# Designing a minibinder against a BrnT family toxin

A phenylalanine sits among lysines on a helix of our target, a BrnT family toxin, beside strands that carry both hydrophobic and charged side chains. We approach this site with a helical minibinder of 63 residues.

Target sequence: MWIKEILWIEKFVSKIRQKHNIAIEEVEEALNSNALFRRVKRGRVSGEDVYVAYGQTRDGRYLFIVFIYKSSNTALIISARDMTFKERKYYNAKKA

Starting binder: QNSSEEEKLIKLLISFFESLEDMPPVFEIFKEILEDFLEDPDVSPEMRRIIKRAIEEAKAARQ

Structure prediction before any mutation:
Amino acid sequence: MWIKEILWIEKFVSKIRQKHNIAIEEVEEALNSNALFRRVKRGRVSGEDVYVAYGQTRDGRYLFIVFIYKSSNTALIISARDMTFKERKYYNAKKA
Amino acid sequence: QNSSEEEKLIKLLISFFESLEDMPPVFEIFKEILEDFLEDPDVSPEMRRIIKRAIEEAKAARQ
């Protein structure tokens, strides 16, 4: 998957930082890693689908990122958090 | 930015939310985001009713 641009919404950024202690830079790092992308749901409007990304920051932090992927190759970030243990196992098994 | 753009975003989130119940990790994230909008004083009374209805319907379906 190619992401040309990441769109941030202040309310969502504030929550990600406050609740999960995740910085914008960490999300960007995880998306630019060897991230595993999964389409979760197609939108009613063509070219707006819900995706998840499983990725790691440069320091090895495992992130689970939810975004809407637009036909302009733009990712609108909805949320990000640390992966659960099950999610890390899934991610590590797939990237091996 | 303005309340119209925020309403478009909320409606978009709701449109996905109703079909995410079979994807629990993503469903919970969308539910939490919608609940946060209920605490936002800038959200109109009409949008609050729409959000509350979507959350209640999702809760009933999970029983």
């Amino acid at each position: 998957m190619w992401i040309k641009e990441i769109l941030w919404i202040e309310k969502f950024v504030s929550k990600i930082r406050q609740k999960h202690n995740i910085a914008i830079e960490e999300v960007e790092e995880a998306l630019n890693s060897n991230a595993l992308f999964r389409r979760v749901k197609r939108g009613r409007v063509s070219g707006e689908d819900v995706y998840v990304a499983y990725g790691q920051t440069r320091d090895g932090r495992y992130l689970f990122i939810v975004f809407i992927y637009k036909s302009s190759n733009t990712a609108l970030i909805i949320s990000a958090r640390d992966m659960t243990f099950k999610e890390r196992k899934y991610y590590n098994a797939k990237k091996a | 930015q303005n309340s119209s753009e925020e309403e478009k975003l909320i409606k978009l989130l709701i449109s996905f939310f109703e079909s995410l119940e079979d994807m629990p990790p993503v469903f919970e994230i969308f539910k939490e985001i919608l609940e946060d909008f209920l605490e936002d004083p800038d959200v109109s009374p009409e949008m609050r009713r729409i959000i509350k209805r979507a959350i209640e319907e999702a809760k009933a379906a999970r029983q």

Every structure and every effect on binding here comes from computation, not from experiment.

The binder's first helix lays Leu9, Leu12 and Phe16 against the target. Its second runs from target Phe64 past target Phe12, and binder Glu32, Asp36 and Asp40 pair with target lysines. Each mutant is made from and compared with the reference, the best design so far, which is initially the starting binder.

## 1. Val26→Leu and Ile29→Trp

Q: In the binder's second helix, Val26 rests on target Val40, and Ile29 on target Phe64. What happens when both grow, through Val26→Leu and Ile29→Trp?

A: Predicted affinity is far lower, and the reference stays. Leu26 meets target Phe64, while Trp29 spreads over target residues 64–66 and 79–81 and hydrogen-bonds to Ser79. The binder shifts, and its first helix trades some contacts for others. The added bulk probably disturbs the overall fit, though we cannot blame either substitution alone.

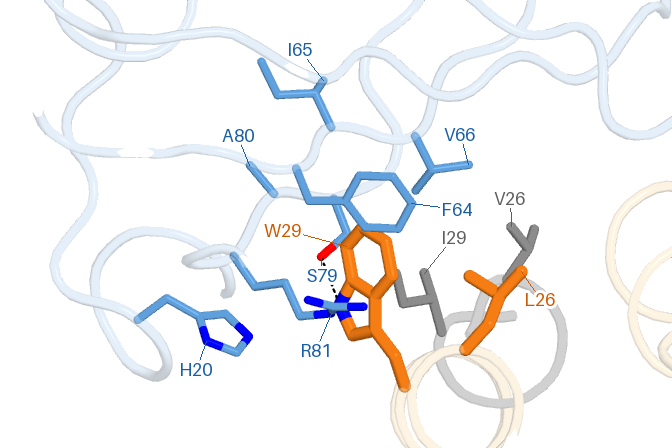
Ile29→Trp and Val26→Leu, with old side chains gray, new ones orange, and target residues, including Phe64, Val66 and Ser79, blue. Only one of the repeated predictions is pictured each time, with dashes for its possible hydrogen bonds; only those that persist from model to model count as bonds in the text.

## 2. Asp40→Tyr

Q: Binder Asp40, in a loop, forms a salt bridge with target Lys11. How does Asp40→Tyr fare?

A: It is predicted to be tolerated, but is not adopted. Tyr40 lies against target Lys11, and binder Glu6 picks up a salt bridge to that lysine. Together these may offset the lost pairing.

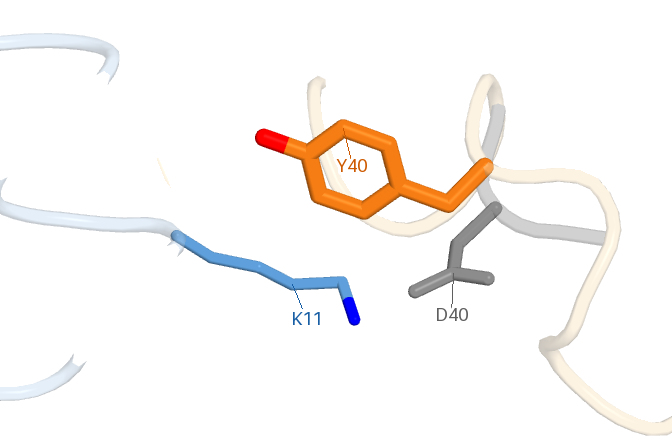
Asp40→Tyr beside target Lys11.

## 3. Lys11→Asn and Lys59→Glu

Q: The binder's own Lys11 and Lys59, in its first and third helices, make no lasting target contact. Do Lys11→Asn and Lys59→Glu matter?

A: Predicted affinity is about the same, so the reference stands. Neither new residue engages the target. Making the binder more negative away from the interface seems to achieve little.

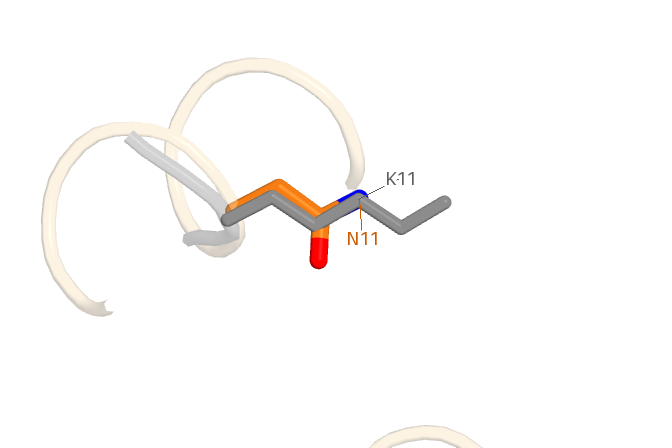
Binder Lys11→Asn, with no target residue near enough to draw.

## 4. Met23→Glu

Q: Binder Met23, in the loop between the first two helices, touches target Val40. What does Met23→Glu do?

A: The predicted effect is positive, and this mutant becomes the reference. Glu23 still touches target Val40, forms a salt bridge with Arg38, and contacts Lys41, hydrogen-bonding to its backbone. Contacts along the binder's first helix also rearrange. Glutamate probably suits this spot because its carbon stem covers the valine while its carboxylate finds polar partners.

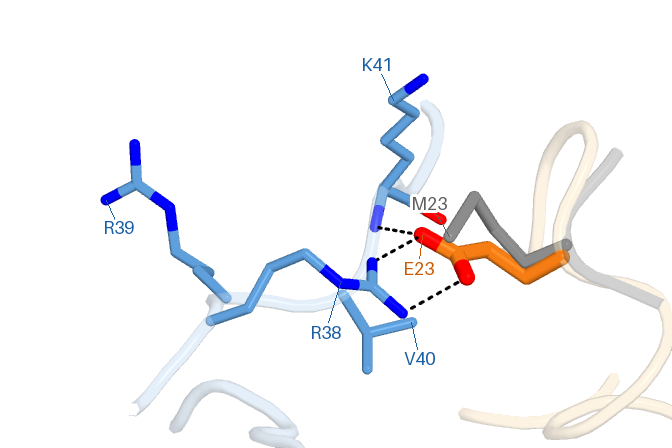
Met23→Glu with target Arg38, Val40 and Lys41.

## 5. Ser19→Met and Phe37→Tyr

Q: In the binder's first helix, Ser19 hydrogen-bonds to target Arg42 and, backbone to backbone, Gly43. In the second, Phe37 leans on target Lys11 and Phe12. What follows from Ser19→Met with Phe37→Tyr?

A: The pair is predicted to boost binding, and both join Glu23 in the reference. Met19 makes a backbone hydrogen bond to target Lys41, and Tyr37 keeps the old ring's partners. Binder Leu12 regains target Ile68, and binder Phe16 meets target Gly43 and Asp49, while contacts with target Arg42 are lost. The first helix may be better seated, but the credit cannot be divided.

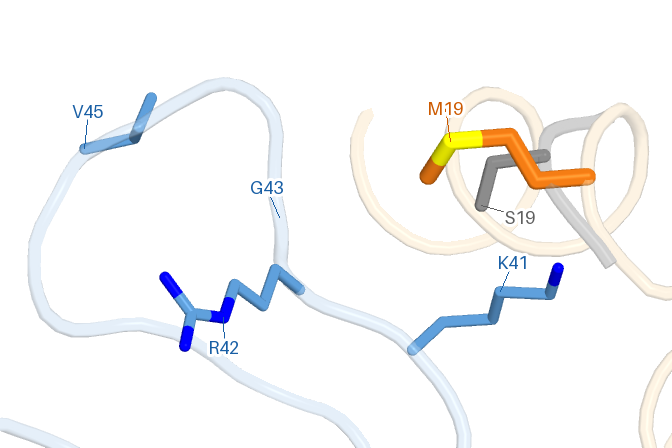
Ser19→Met near target Lys41, Arg42 and Gly43.

## 6. Pro25→Ser and Asp36→His

Q: Along the binder's second helix, Pro25 sits on target Phe64, and Asp36 forms a salt bridge with target Lys15. Where do Pro25→Ser and Asp36→His take us?

A: Predicted affinity is lower, and neither is kept. Ser25 only grazes target Phe64 and Arg81, and His36 has no stable partner. The lost packing, the lost charge pair or both could be responsible.

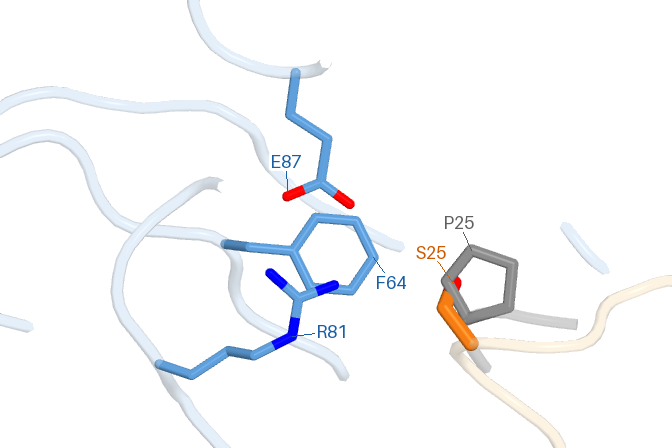
Pro25→Ser with target Phe64, Arg81 and Glu87.

## 7. Glu56→Arg

Q: Binder Glu56, in the third helix, has no regular partner on the target. What comes of reversing its charge with Glu56→Arg?

A: The predicted effect is neutral, leaving the reference in place. Arg56 finds no partner either, which likely explains the indifference.

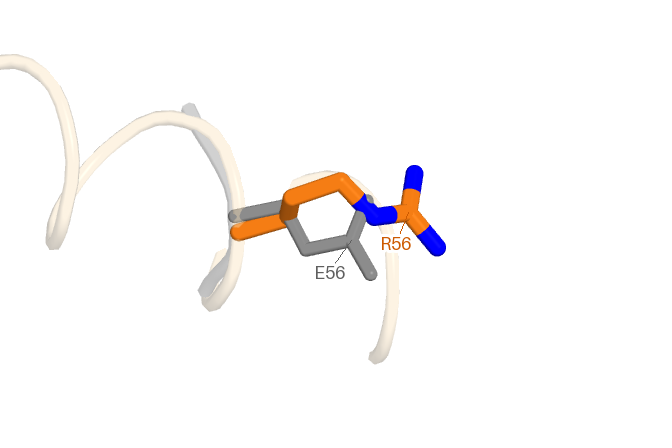
Glu56→Arg, with no target residue within drawing range.

## 8. Asp22→Gln and Glu23→Ala

Q: In the binder's loop, Asp22 pairs with target Lys41, while Glu23 pairs with target Arg38 and touches Val40. What should we expect of Asp22→Gln with Glu23→Ala?

A: They are predicted to diminish binding sharply, and are dropped. Gln22 makes no lasting contact, and Ala23 merely brushes target Val40. Both salt bridges vanish, and new packing elsewhere, on target Arg44 and Val66, apparently cannot compensate.

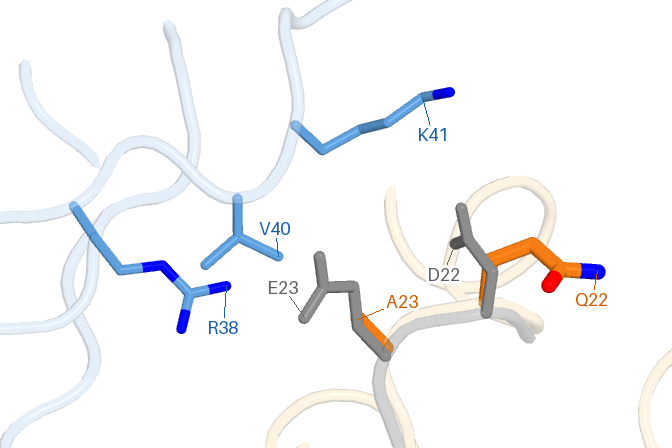
Glu23→Ala and Asp22→Gln with target Arg38, Val40 and Lys41.

## 9. Ser15→Ala

Q: Binder Ser15, in the first helix, holds no consistent target contact. Does Ser15→Ala change anything?

A: Predicted affinity hardly moves, and the reference keeps serine. Ala15 also stays clear of the target. Alanine generally favors helices, and binder Leu20 now touches target Lys41, but neither brings an evident benefit.

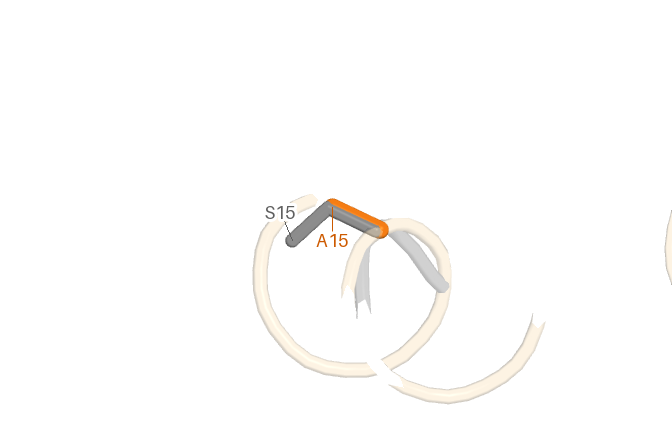
Ser15→Ala, with no target residue close enough to show.

## 10. Asp40→Gln

Q: Binder Asp40 still makes its salt bridge with target Lys11. What about Asp40→Gln?

A: This is predicted to be very damaging, so aspartate stays. Gln40 hydrogen-bonds to target Lys11, and binder Glu6 pairs with that lysine, but binder Tyr37 leaves it. Binder Phe16 and Phe30 lose target Ile68 and Ile78, respectively. Lost charge cannot be the whole explanation, since tyrosine is tolerated, albeit in an earlier reference. The loosened packing may make the difference.

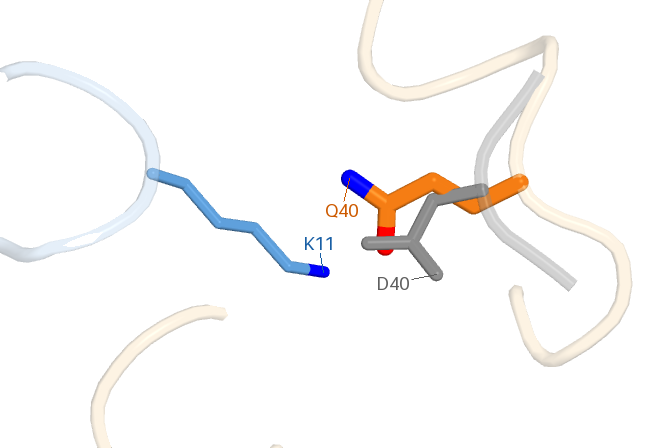
Asp40→Gln beside target Lys11.

## 11. Asp22→Gln

Q: Binder Asp22 pairs with target Lys41. What does Asp22→Gln do by itself?

A: The predicted effect is negative, and the reference holds. Gln22 again has no steady partner, suggesting that the salt bridge is useful. Mutant 8 suffers more, which implies that Glu23→Ala carries a cost of its own.

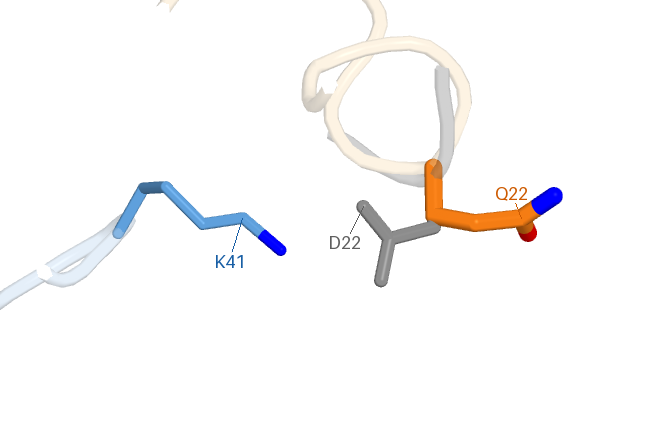
Asp22→Gln beside target Lys41.

## 12. Leu13→Glu and Phe30→Ser

Q: Leu13, in the binder's first helix, just reaches target Phe12 and Ile78. Phe30, in the second, presses on target Val50 and Ile78. How do Leu13→Glu and Phe30→Ser fare?

A: Predicted affinity is much lower, and both are discarded. The binder cannot be placed reliably, so there are no new contacts to read. Polar side chains here plausibly spoil the hydrophobic interface, the binder's own core, or both.

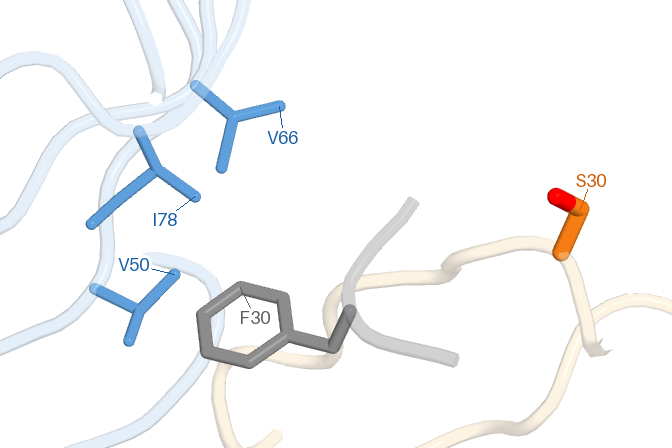
Phe30→Ser, overlaid on the reference pose, with target Val50, Val66 and Ile78.

## 13. Asp40→Thr

Q: Threonine is short, branched and polar. How does Asp40→Thr serve where the binder's aspartate pairs with target Lys11?

A: The predicted effect is strongly negative, and the reference is unchanged. Thr40 hydrogen-bonds to target Lys11, and binder Glu6 again pairs with it. However, binder Tyr37, Phe16 and Asp36 lose their packing on target Lys11, Ile68 and Lys15, respectively. As with glutamine, a neutral hydrogen bond seems a poor substitute for aspartate's charge or tyrosine's broad ring.

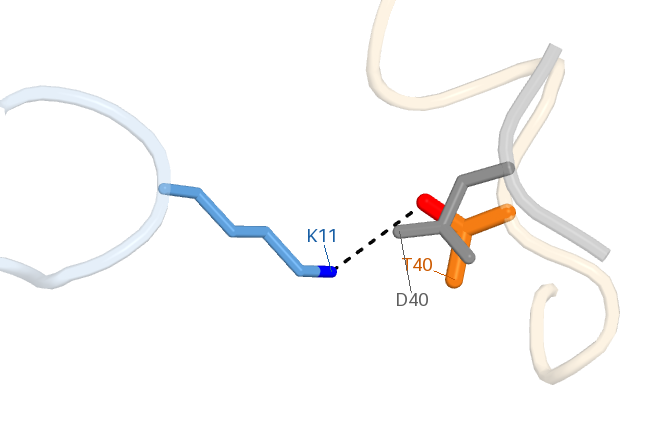
Asp40→Thr beside target Lys11.

## 14. Phe30→His and Glu32→Asn

Q: Binder Phe30 covers target Val50 and Ile78, and binder Glu32 forms salt bridges with target Lys15 and Lys19. What results from Phe30→His with Glu32→Asn?

A: The combination is predicted to diminish binding greatly and is set aside. No dependable bound arrangement emerges. Histidine is more polar than phenylalanine, and asparagine lacks glutamate's charge and reach, so either could contribute.

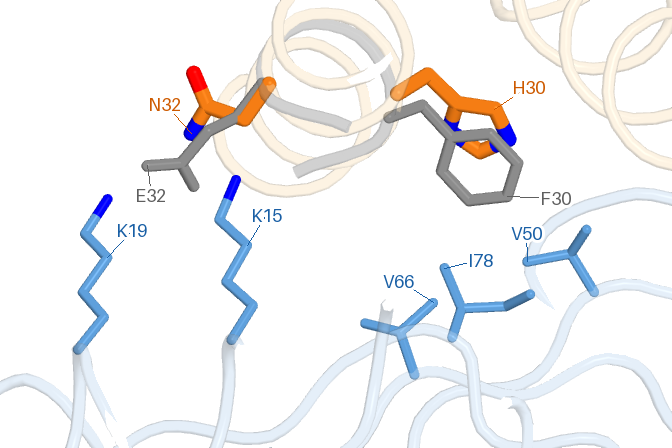
Phe30→His and Glu32→Asn, overlaid on the reference pose, with target Lys15, Lys19, Val50 and Ile78.

## 15. Phe30→Asn and Ile33→Phe

Q: Binder Ile33 touches target Phe12, one helical turn from where binder Phe30 meets target Val50 and Ile78. What if the ring moves along, through Phe30→Asn and Ile33→Phe?

A: Predicted affinity falls steeply, and we keep the reference. The binder's position is uncertain. Asparagine may cover the hydrophobic patch poorly, or the new ring may crowd target Phe12.

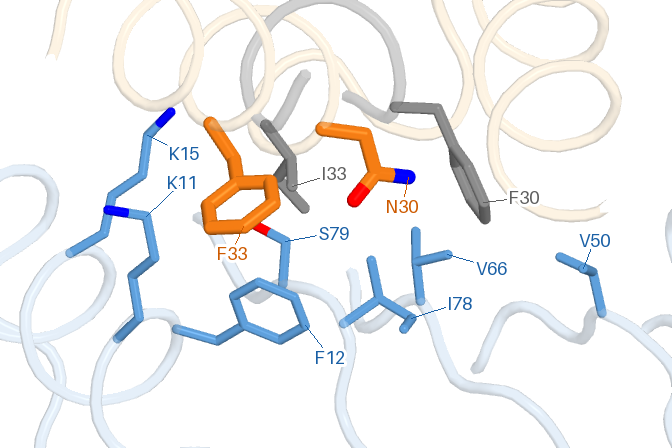
Ile33→Phe and Phe30→Asn, overlaid on the reference pose, with target Phe12, Val50 and Ile78.

## 16. Phe30→His and Asp40→Leu

Q: Binder Phe30 lies on target Val50 and Ile78, and binder Asp40 pairs with target Lys11. What do Phe30→His and Asp40→Leu do together?

A: They are predicted to be severely damaging, and neither is retained. Again there is no trustworthy placement. Every mutant lacking Phe30 shares this result, which points to that ring as an anchor, although each also carries another substitution.

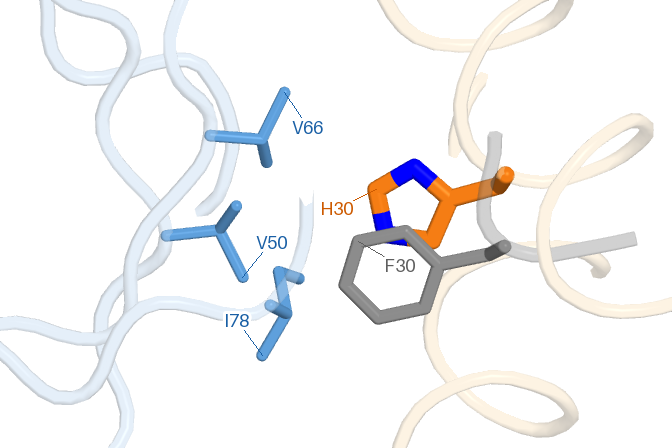
Phe30→His with target Val50, Val66 and Ile78.

## 17. Gln1→Met and Ile33→Val

Q: Gln1, at the binder's tip, has no settled target contact, while binder Ile33 rests on target Phe12. What is the effect of Gln1→Met with Ile33→Val?

A: The pair is predicted to be advantageous and enters the reference. Val33 stays on target Phe12, Met1 skims target Ile9, and binder Ile29 gains target Val66. The smaller valine may let the second helix settle more snugly, but neither substitution is tested alone.

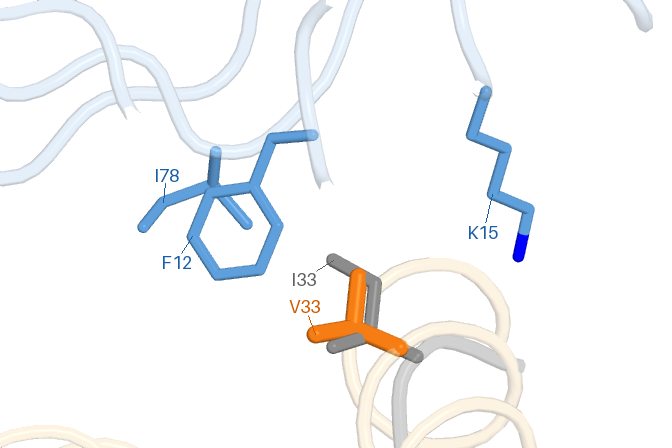
Ile33→Val with target Phe12, Lys15 and Ile78.

## What this target wants

The best design overall is mutant 17, with predicted affinity far higher than at the start. It carries Gln1→Met, Ser19→Met, Met23→Glu, Ile33→Val and Phe37→Tyr.

Final binder: MNSSEEEKLIKLLISFFEMLEDEPPVFEIFKEVLEDYLEDPDVSPEMRRIIKRAIEEAKAARQ

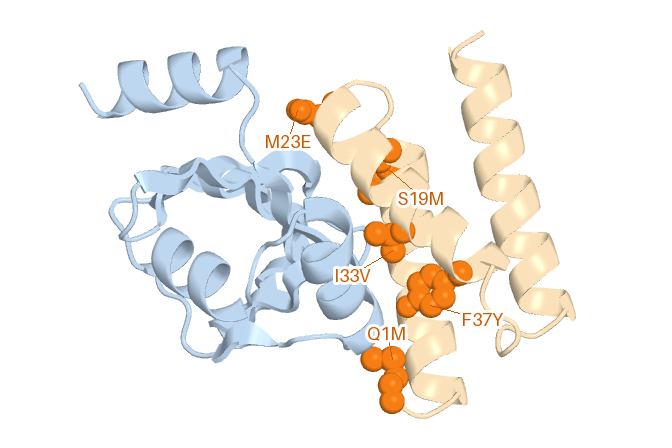
The final complex, with the target pale blue, the binder pale orange, and side chains that differ from the start as orange spheres.

The predictions favor a closely fitted hydrophobic center. Binder Phe30 covers target Val50 and Ile78, flanked by modest side chains at binder positions 25, 26, 29 and 33 and an aromatic ring at 37 against target Lys11 and Phe12. Binder Leu9, Leu12 and Phe16 extend this surface, though they are never varied. Met1, Met19, Val33 and Tyr37 in the binder are supported only as members of pairs.

Around that center, the predictions favor acids facing the target's basic residues: Asp22 for target Lys41, Glu23 for target Arg38, Glu32 for target Lys15 and Lys19, Asp36 for target Lys15, and Asp40 for target Lys11. Single substitutions support binder positions 22, 23 and 40, with tyrosine a tolerated alternative at 40 in the starting design.

They disfavor polar replacements for binder Phe30, combined extra bulk at 26 and 29, removal of the acids at 22 and 23, and glutamine or threonine at 40. Charge changes away from the interface leave predicted affinity about where it is.